# A helical minibinder against a bacterial DUF4326 domain

A helical histidine stands out at this site, with an aspartate close by and a run of leucine, valine, isoleucine and proline side chains around it. The target is a bacterial DUF4326 domain-containing protein, and the binder is an 87-residue minibinder that faces it with three helices.

Target sequence: MPERVQLSRKKGWRMPPNTVSVARPTKWGNPFKVGRPGSGLPEHKTQQGAVSAFRRAILNPVGGHGHLLDFDPHEVVALRGKNLACWCLLHEPCHADVLLEIANRPLICEVTRV

Starting binder: GEEEELNWIAFQVGLVLEPQIKKELKEKGMSEEAINLTSRTVLGGLINAKSEEQIKIYFKATKKRAKKLSPKSQKEFREELKKILSQ

Predicted starting complex, target first:
């Protein structure tokens, strides 16, 4: 089961196999940030709010400001089956949760297989 | 909720259509960055937009993003989008 991984700077820590970083500055980074005045980027009150905005941007790019993403929303399927790493604490909401959910969600054609 | 399930269905429709759209644009000799932005714009407008106002807002935003592309890619994007919308 693909999982979230917390990045670490501790000596001896290494990225697990089959793991992709989705932290900034990768293209997978979340442009919706808590309390950060950005160069035109939306400001959000809570981490969950910023993560929810990220989810809407991928699934409803017209209504959810999808133009702020540095990737095409459909590229998320390329992350299927991979662990996703970010600096967020594992108990905190993280945009990596959204990427894991969408990338690994069963597709209608796969479920029906008829 | 129901709205989220409709968004998920729309996402999956986009997965089917996107490769076909990108293939057609690539066959026209467009740059990769122009192909990507044109494809996102068309898919958003055709599949995700729920009103003419949403389409206008989204296209304005994607045209603003187009300014970050090379001059050649910006021209390719503008010309192709005009052709698609005139059909």
């Amino acid at each position: 089961m693909p999982e979230r991984v917390q990045l670490s700077r501790k000596k001896g820590w290494r990225m697990p196999p089959n793991t992709v970083s989705v932290a900034r500055p990768t293209k997978w980074g979340n442009p919706f940030k808590v309390g950060r005045p950005g160069s035109g980027l939306p400001e959000h009150k809570t981490q969950q709010g910023a993560v929810s905005a990220f989810r809407r941007a991928i699934l409803n790019p017209v209504g959810g400001h999808g133009h702020l993403l540095d990737f095409d929303p459909h590229e998320v399927v390329a992350l299927r089956g991979k662990n996703l790493a970010c600096w967020c604490l594992l108990h905190e909401p993280c945009h990596a949760d959204v990427l894991l959910e969408i990338a690994n969600r069963p597709l209608i054609c796969e479920v029906t297989r008829v | 909720g129901e709205e989220e399930e409709l968004n998920w269905i729309a996402f999956q429709v986009g997965l089917v259509l996107e490769p076909q759209i990108k293939k057609e644009l690539k066959e026209k000799g467009m740059s990769e960055e122009a192909i990507n932005l044109t494809s996102r714009t068309v898919l958003g407008g055709l599949i995700n937009a729920k009103s003419e106002e949403q389409i206008k807002i989204y296209f304005k935003a994607t045209k603003k993003r187009a300014k970050k592309l090379s001059p050649k890619s910006q021209k390719e994007f503008r010309e192709e989008l005009k052709k698609i919308l005139s059909q």

Every structure here is a computer model, and every effect on binding is predicted from those models, not measured.

The histidine is target H74. Binder helix 1 runs past it and reaches target L59 and the C-terminal loop around L107. Helices 2 and 3 meet the target stretch from P61 to D72. All mutations are in the binder, and each mutant is built on and compared with the reference, meaning the best design so far.

## 1. L15V+A49G

Binder L15, in helix 1, packs against target H74 and V77, while A49, in a loop, rests on target V62. For this binder, L15V+A49G is predicted to hinder binding severely. The mutant has no reliable docked structure. Both mutations trim nonpolar contacts, and both favor helix less than the residues they replace, so either could be responsible.

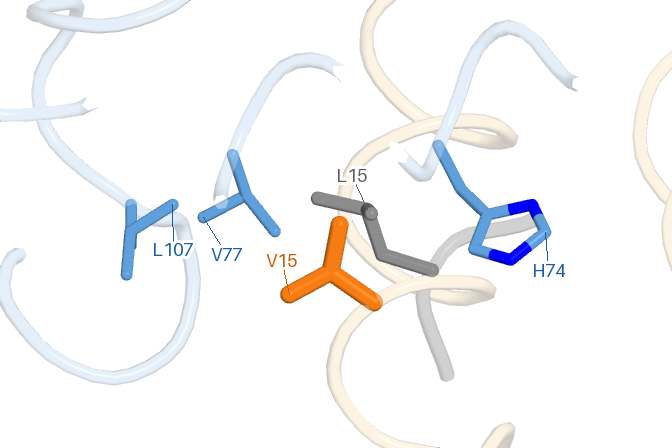
L15V beside target H74, V77 and L107, with the old side chain in gray, the new one in orange and target residues in blue. In every panel, a dashed line is a polar contact in that particular model; a bond that most other predictions lack is treated as absent in the text.

## 2. Q12E

Q12 in helix 1 lies against target L107 and I108 and hydrogen-bonds to the I108 backbone. Relative to the reference, Q12E makes the modelled interaction weaker. Glutamate keeps these contacts, but its neighbors shift: binder W8 trades target L107 for I102, and F11 loses target V77. A charge beside nonpolar residues may be costly, though the local contacts offer no clear explanation.

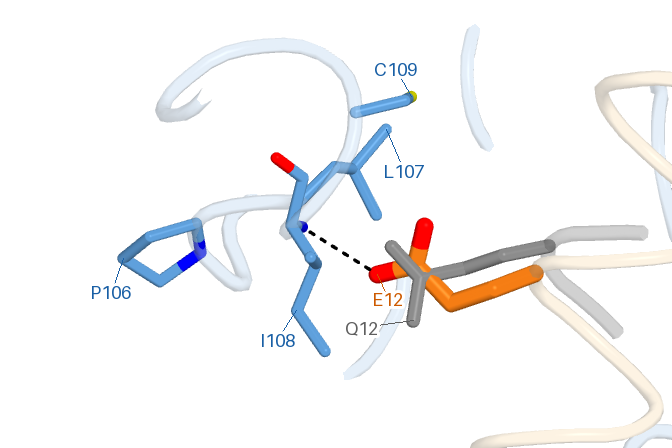
Q12E with target P106, L107, I108 and C109.

## 3. N48L+Y58F

N48 in helix 2 and Y58 in helix 3 both sit on target P61 and V62. Incorporating N48L+Y58F is expected to reduce affinity sharply. No convincing complex emerges. A greasier pair looks reasonable against proline and valine, but the lost amide or hydroxyl may help organize the binder, or leucine may simply fit badly.

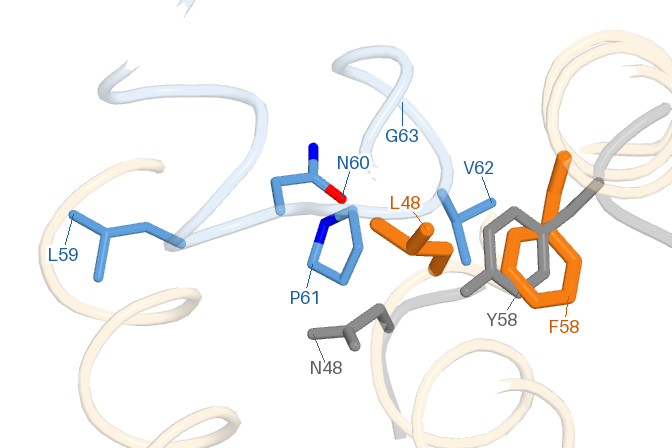
N48L+Y58F laid onto the reference pose, with target L59, N60, P61, V62 and G63.

## 4. G14S

G14 in helix 1 only grazes target H74. G14S is predicted to hinder this binder badly, and its placement on the target becomes uncertain. Since glycine contributes so little contact, I suspect its value is the room it leaves, either for the histidine or for the binder's own helices.

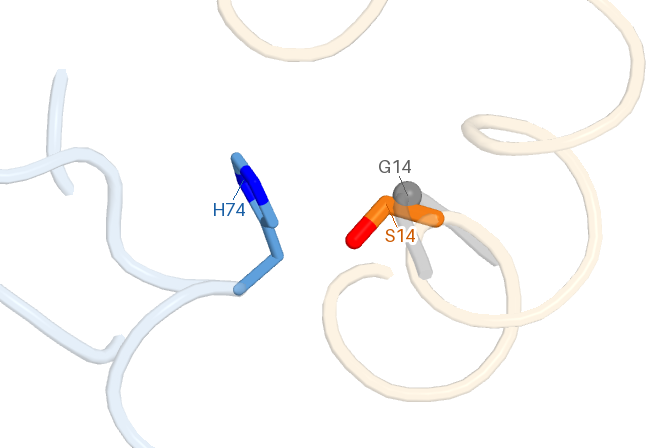
G14S next to target H74.

## 5. Y58I

Binder Y58 covers target P61 and V62 from helix 3. Against the reference, Y58I makes the computed interaction much weaker, with no dependable binding mode. Aromatic rings stack well on proline, and a shorter, β-branched side chain probably cannot supply the same reach or flat face.

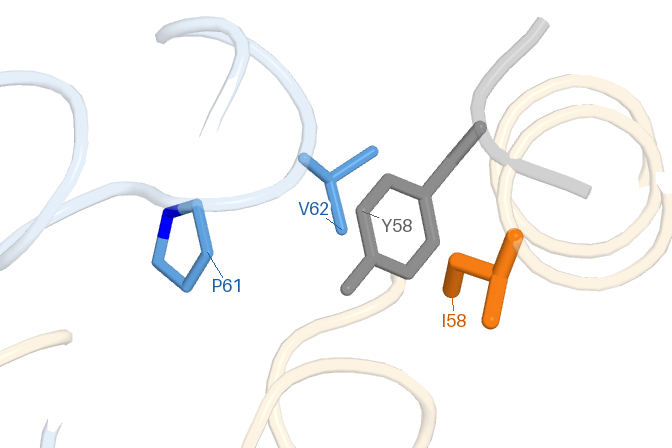
Y58I with target P61 and V62.

## 6. L43S

L43 in helix 2 makes only glancing contact with target H74. Incorporating L43S should reduce affinity, according to the prediction. The docking is again uncertain. So small a contact hardly explains the loss; leucine may instead support the packing between binder helices, which a small polar serine would do poorly.

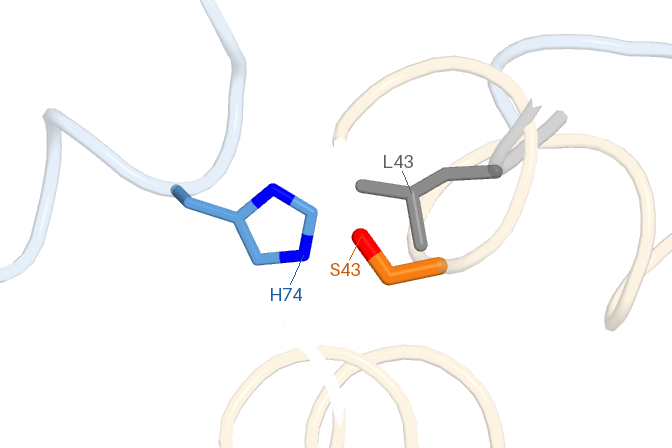
L43S near target H74.

## 7. A49Q

The methyl group of binder A49 touches target V62 from the loop after helix 2. For this binder, A49Q is predicted to hinder binding greatly. The model finds no settled pose. Glutamine is probably too long and polar for this spot. Together with the earlier glycine mutant, this hints at a methyl-sized space, although glycine was not tested alone.

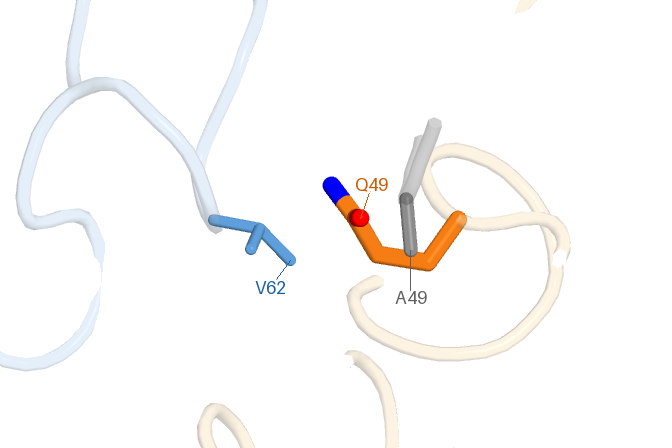
A49Q beside target V62.

## 8. N7Y+Y58L

N7 in helix 1 leans on target L59, and binder Y58 on target P61 and V62. Relative to the reference, N7Y+Y58L makes the predicted interaction far weaker, without a trustworthy pose. Losing the ring at 58 could suffice, judging from Y58I, so we learn little about tyrosine at 7.

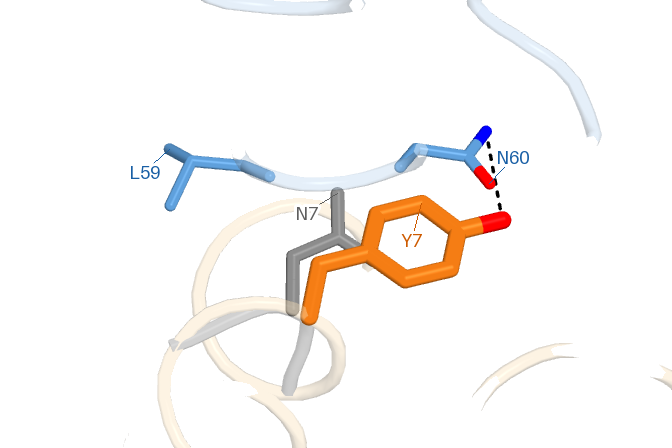
N7Y with target L59 and N60.

## 9. N7V+R40Y

Binder N7 touches target L59. R40, in helix 2, hydrogen-bonds to the backbone of target G66 and L69, and both packs and forms a salt bridge with D72. Incorporating N7V+R40Y is expected to cut affinity steeply. The complex is no longer well defined. Tyrosine cannot reproduce the charge or the spread of hydrogen-bond donors in a guanidinium group, but valine may share the blame.

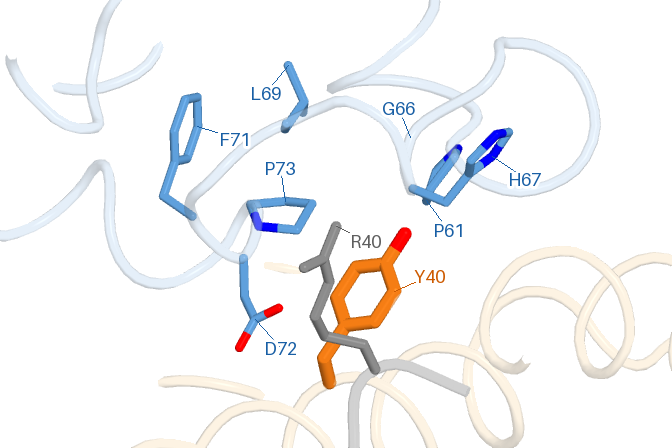
R40Y among target P61, G66, H67, L69, F71, D72 and P73.

## 10. R65H

R65 in helix 3 lies along target H67, hydrogen-bonds to the H67 and L69 backbone, and pairs with D70. R65H is predicted to hinder binding heavily, leaving no credible docked arrangement. Histidine is shorter and mostly neutral, so it probably neither reaches the backbone carbonyls nor complements the aspartate.

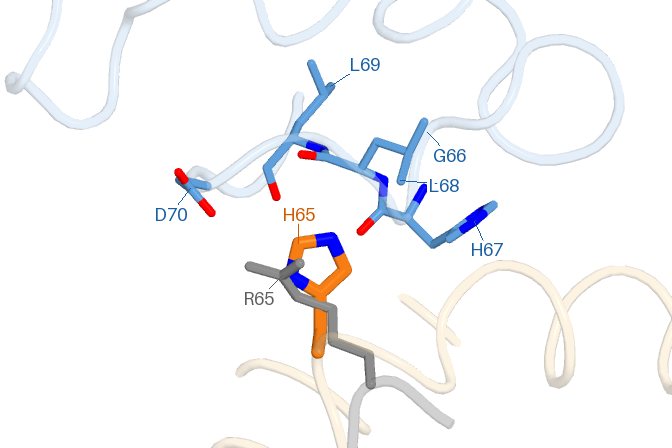
R65H laid onto the reference pose, with target G66, H67, L68, L69 and D70.

## 11. F11H

F11 in helix 1 nestles among target L59, P73, H74, V77 and I102, and its backbone hydrogen-bonds to H74. Compared with the reference, F11H makes the modelled interaction much weaker. The binder cannot be placed with confidence. This pocket is largely nonpolar, and a smaller, polar imidazole would likely fill it poorly while paying to shed water.

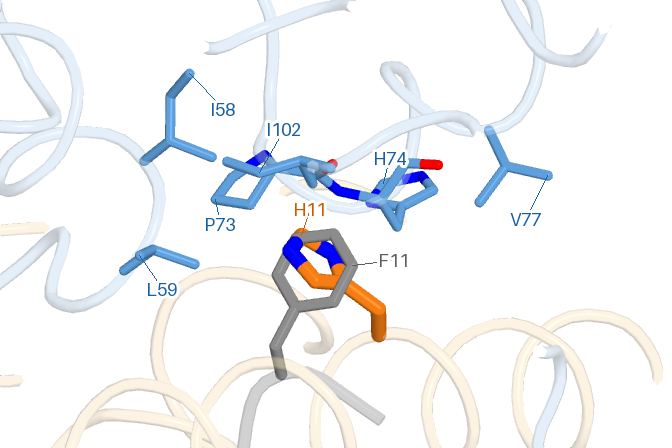
F11H surrounded by target I58, L59, P73, H74, V77 and I102.

## 12. N7D+G14P

In helix 1, N7 contacts target L59 and G14 brushes target H74. Incorporating N7D+G14P is predicted to reduce affinity drastically, and no reliable pose remains. Proline in mid-helix breaks backbone hydrogen bonding and adds bulk where even serine fared badly. Aspartate also puts a charge beside leucine, and the two effects cannot be separated.

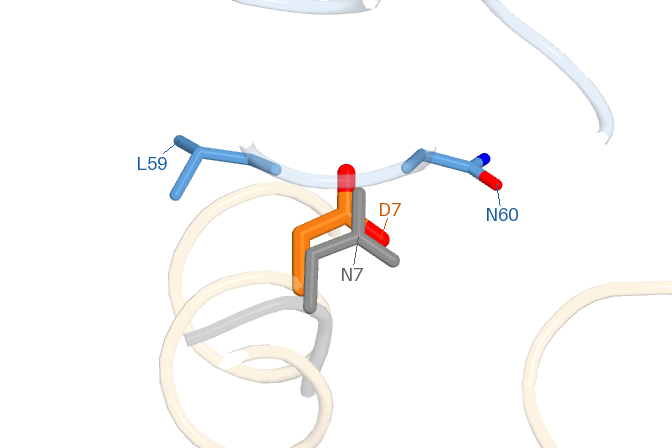
N7D with target L59 and N60.

## 13. Q54E

Q54, near the start of helix 3, packs against target V62. For this binder, Q54E is predicted to help binding, and the mutant becomes the reference. Glutamate makes the same contact, so the interface does not explain the gain. A negative charge near a helix N-terminus is often stabilizing, which may be the benefit here.

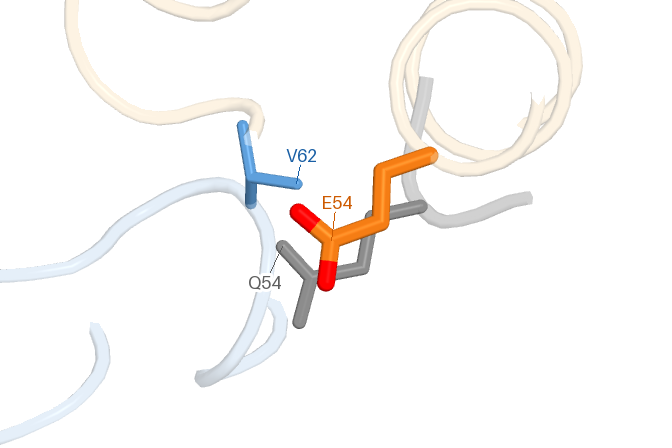
Q54E beside target V62.

## 14. Q12E+E18K

Binder Q12 contacts target L107 and I108. Farther along helix 1, E18 rests on target H74, close to the like charge of D72. Relative to the reference, Q12E+E18K makes the computed interaction stronger, and both mutations are carried forward.

K18 forms a salt bridge with target D72 and hydrogen-bonds to H74 while still packing on it. E12 keeps the glutamine's contacts and adds a hydrogen bond to the target C109 backbone. Elsewhere, binder W8 again swaps target L107 for I102, F11 loses target I58 and V77, and E4 approaches target E101. Turning repulsion into attraction is an appealing explanation, especially as Q12E alone fared worse. However, that was on an earlier background and E18K is never tested alone, so the credit stays with the pair.

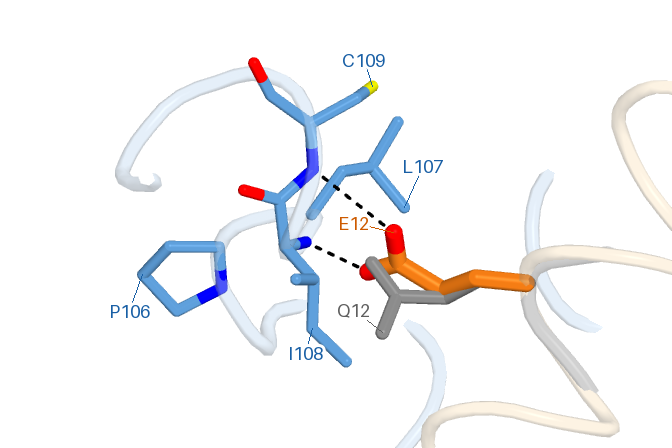
Q12E with target P106, L107, I108 and C109.

## 15. I47L

I47 in helix 2 has no persistent contact with the target. Incorporating I47L is expected to boost affinity, and this mutant becomes the reference. Leucine makes no steady contact either, but binder F11 regains target V77. The effect is presumably indirect: leucine suits a helix better and may adjust the core packing that positions helix 1.

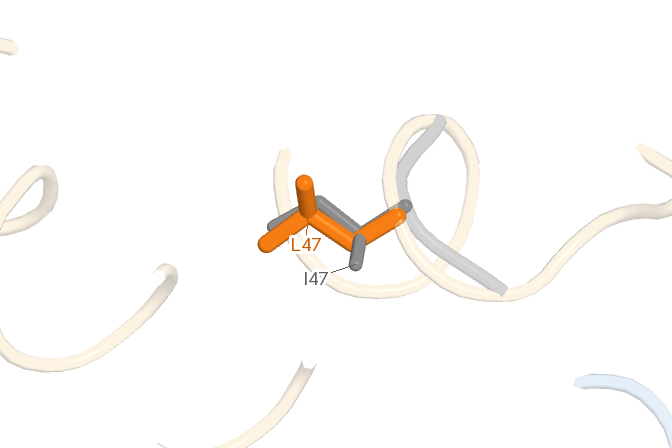
I47L, with no target residue close enough to be drawn.

## 16. E4W

E4, early in helix 1, forms a salt bridge with target R55 but also lies near target E101. E4W is predicted to hinder binding markedly. Tryptophan settles against target L59, and the salt bridge is gone. The ion pair is apparently worth more than the added packing and the relief of repulsion combined.

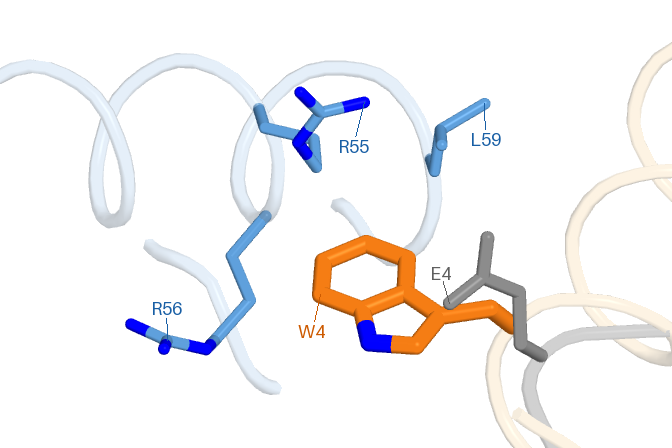
E4W with target R55, R56 and L59.

## 17. W8Q+R40W

W8 in helix 1 packs against target L59, I102 and R105. In the current reference, binder R40 hydrogen-bonds to the backbone of target G66, L69 and F71 and lies against D72. Relative to this design, W8Q+R40W makes the predicted interaction far weaker, with no convincing pose. One mutation removes a broad nonpolar surface and the other a cluster of donors; either could be enough.

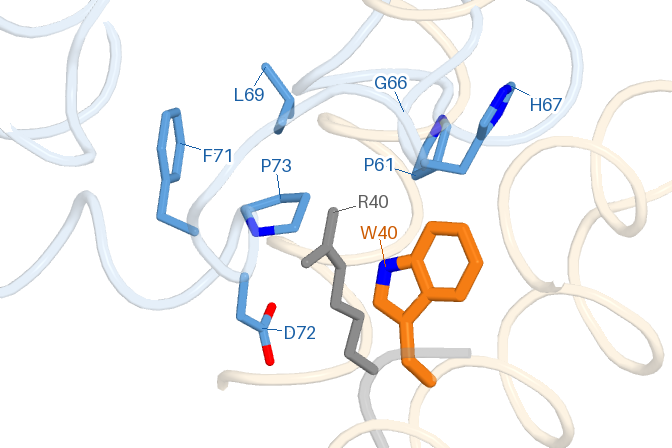
R40W laid onto the reference pose, with target P61, G66, H67, L69, F71, D72 and P73.

## 18. R40I

Binder R40 reaches from helix 2 to the backbone of target G66, L69 and F71, alongside D72. Incorporating R40I is predicted to reduce affinity greatly, and the docking becomes unreliable. This mutant isolates the position. Isoleucine has no side-chain donors, and the tyrosine and tryptophan mutants agree with the inference that this loop needs a long, cationic hydrogen-bond donor.

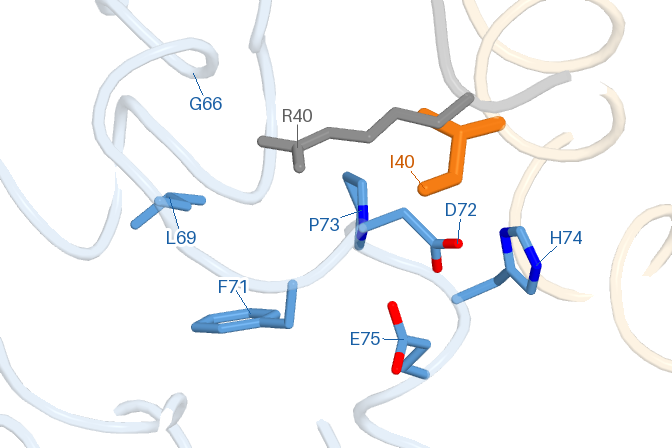
R40I with target G66, L69, F71, D72, P73, H74 and E75.

## 19. R65K

Binder R65 packs on target H67, binds the H67 and L69 backbone, and pairs with D70. For this binder, R65K is predicted to be roughly binding-neutral, so the reference keeps arginine. Lysine retains the H67 packing, the L69 hydrogen bond and the salt bridge, losing the H67 hydrogen bond but touching target L68. Set beside R65H, this suggests that length and positive charge matter more than the guanidinium itself.

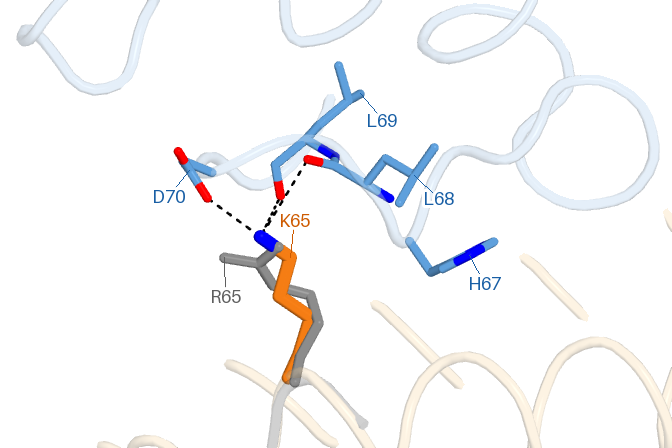
R65K with target H67, L68, L69 and D70.

## What the target wants

The best design is the one from mutant 15, carrying Q12E+E18K+I47L+Q54E. It is predicted to bind far better than the starting design, and its interface is modelled with confidence.

Final binder: GEEEELNWIAFEVGLVLKPQIKKELKEKGMSEEAINLTSRTVLGGLLNAKSEEEIKIYFKATKKRAKKLSPKSQKEFREELKKILSQ

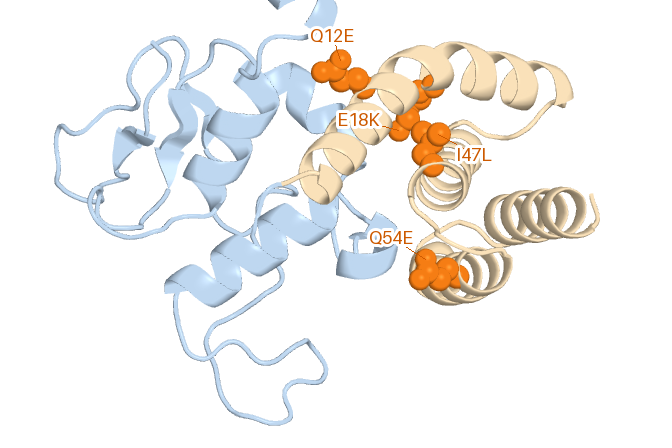
The final complex, with the target in pale blue, the binder in pale orange and side chains that differ from the start as orange spheres.

The predictions favor a nonpolar ridge on helix 1, with binder F11 in the pocket beside target H74, flanked by W8 and L15, although those two were changed only in double mutants. On the target's P61 and V62, they favor tyrosine at binder position 58 and a small alanine at 49.

The target segment from G66 to D72 offers backbone carbonyls and aspartates, and the models prefer long, positive side chains there: arginine at binder position 40, arginine or lysine at 65, and lysine at 18, which arrived together with E12. Binder K68 also pairs with target D70 in the final model. Glutamate is favored at binder position 4, opposite target R55, and at 54, while leucine at 47 seems to help from behind the interface.

The predictions argue against adding bulk at G14 or A49, putting polar residues at F11 or L43, losing the ring of Y58, and exchanging the charged anchors at 4, 40 and 65 for neutral side chains.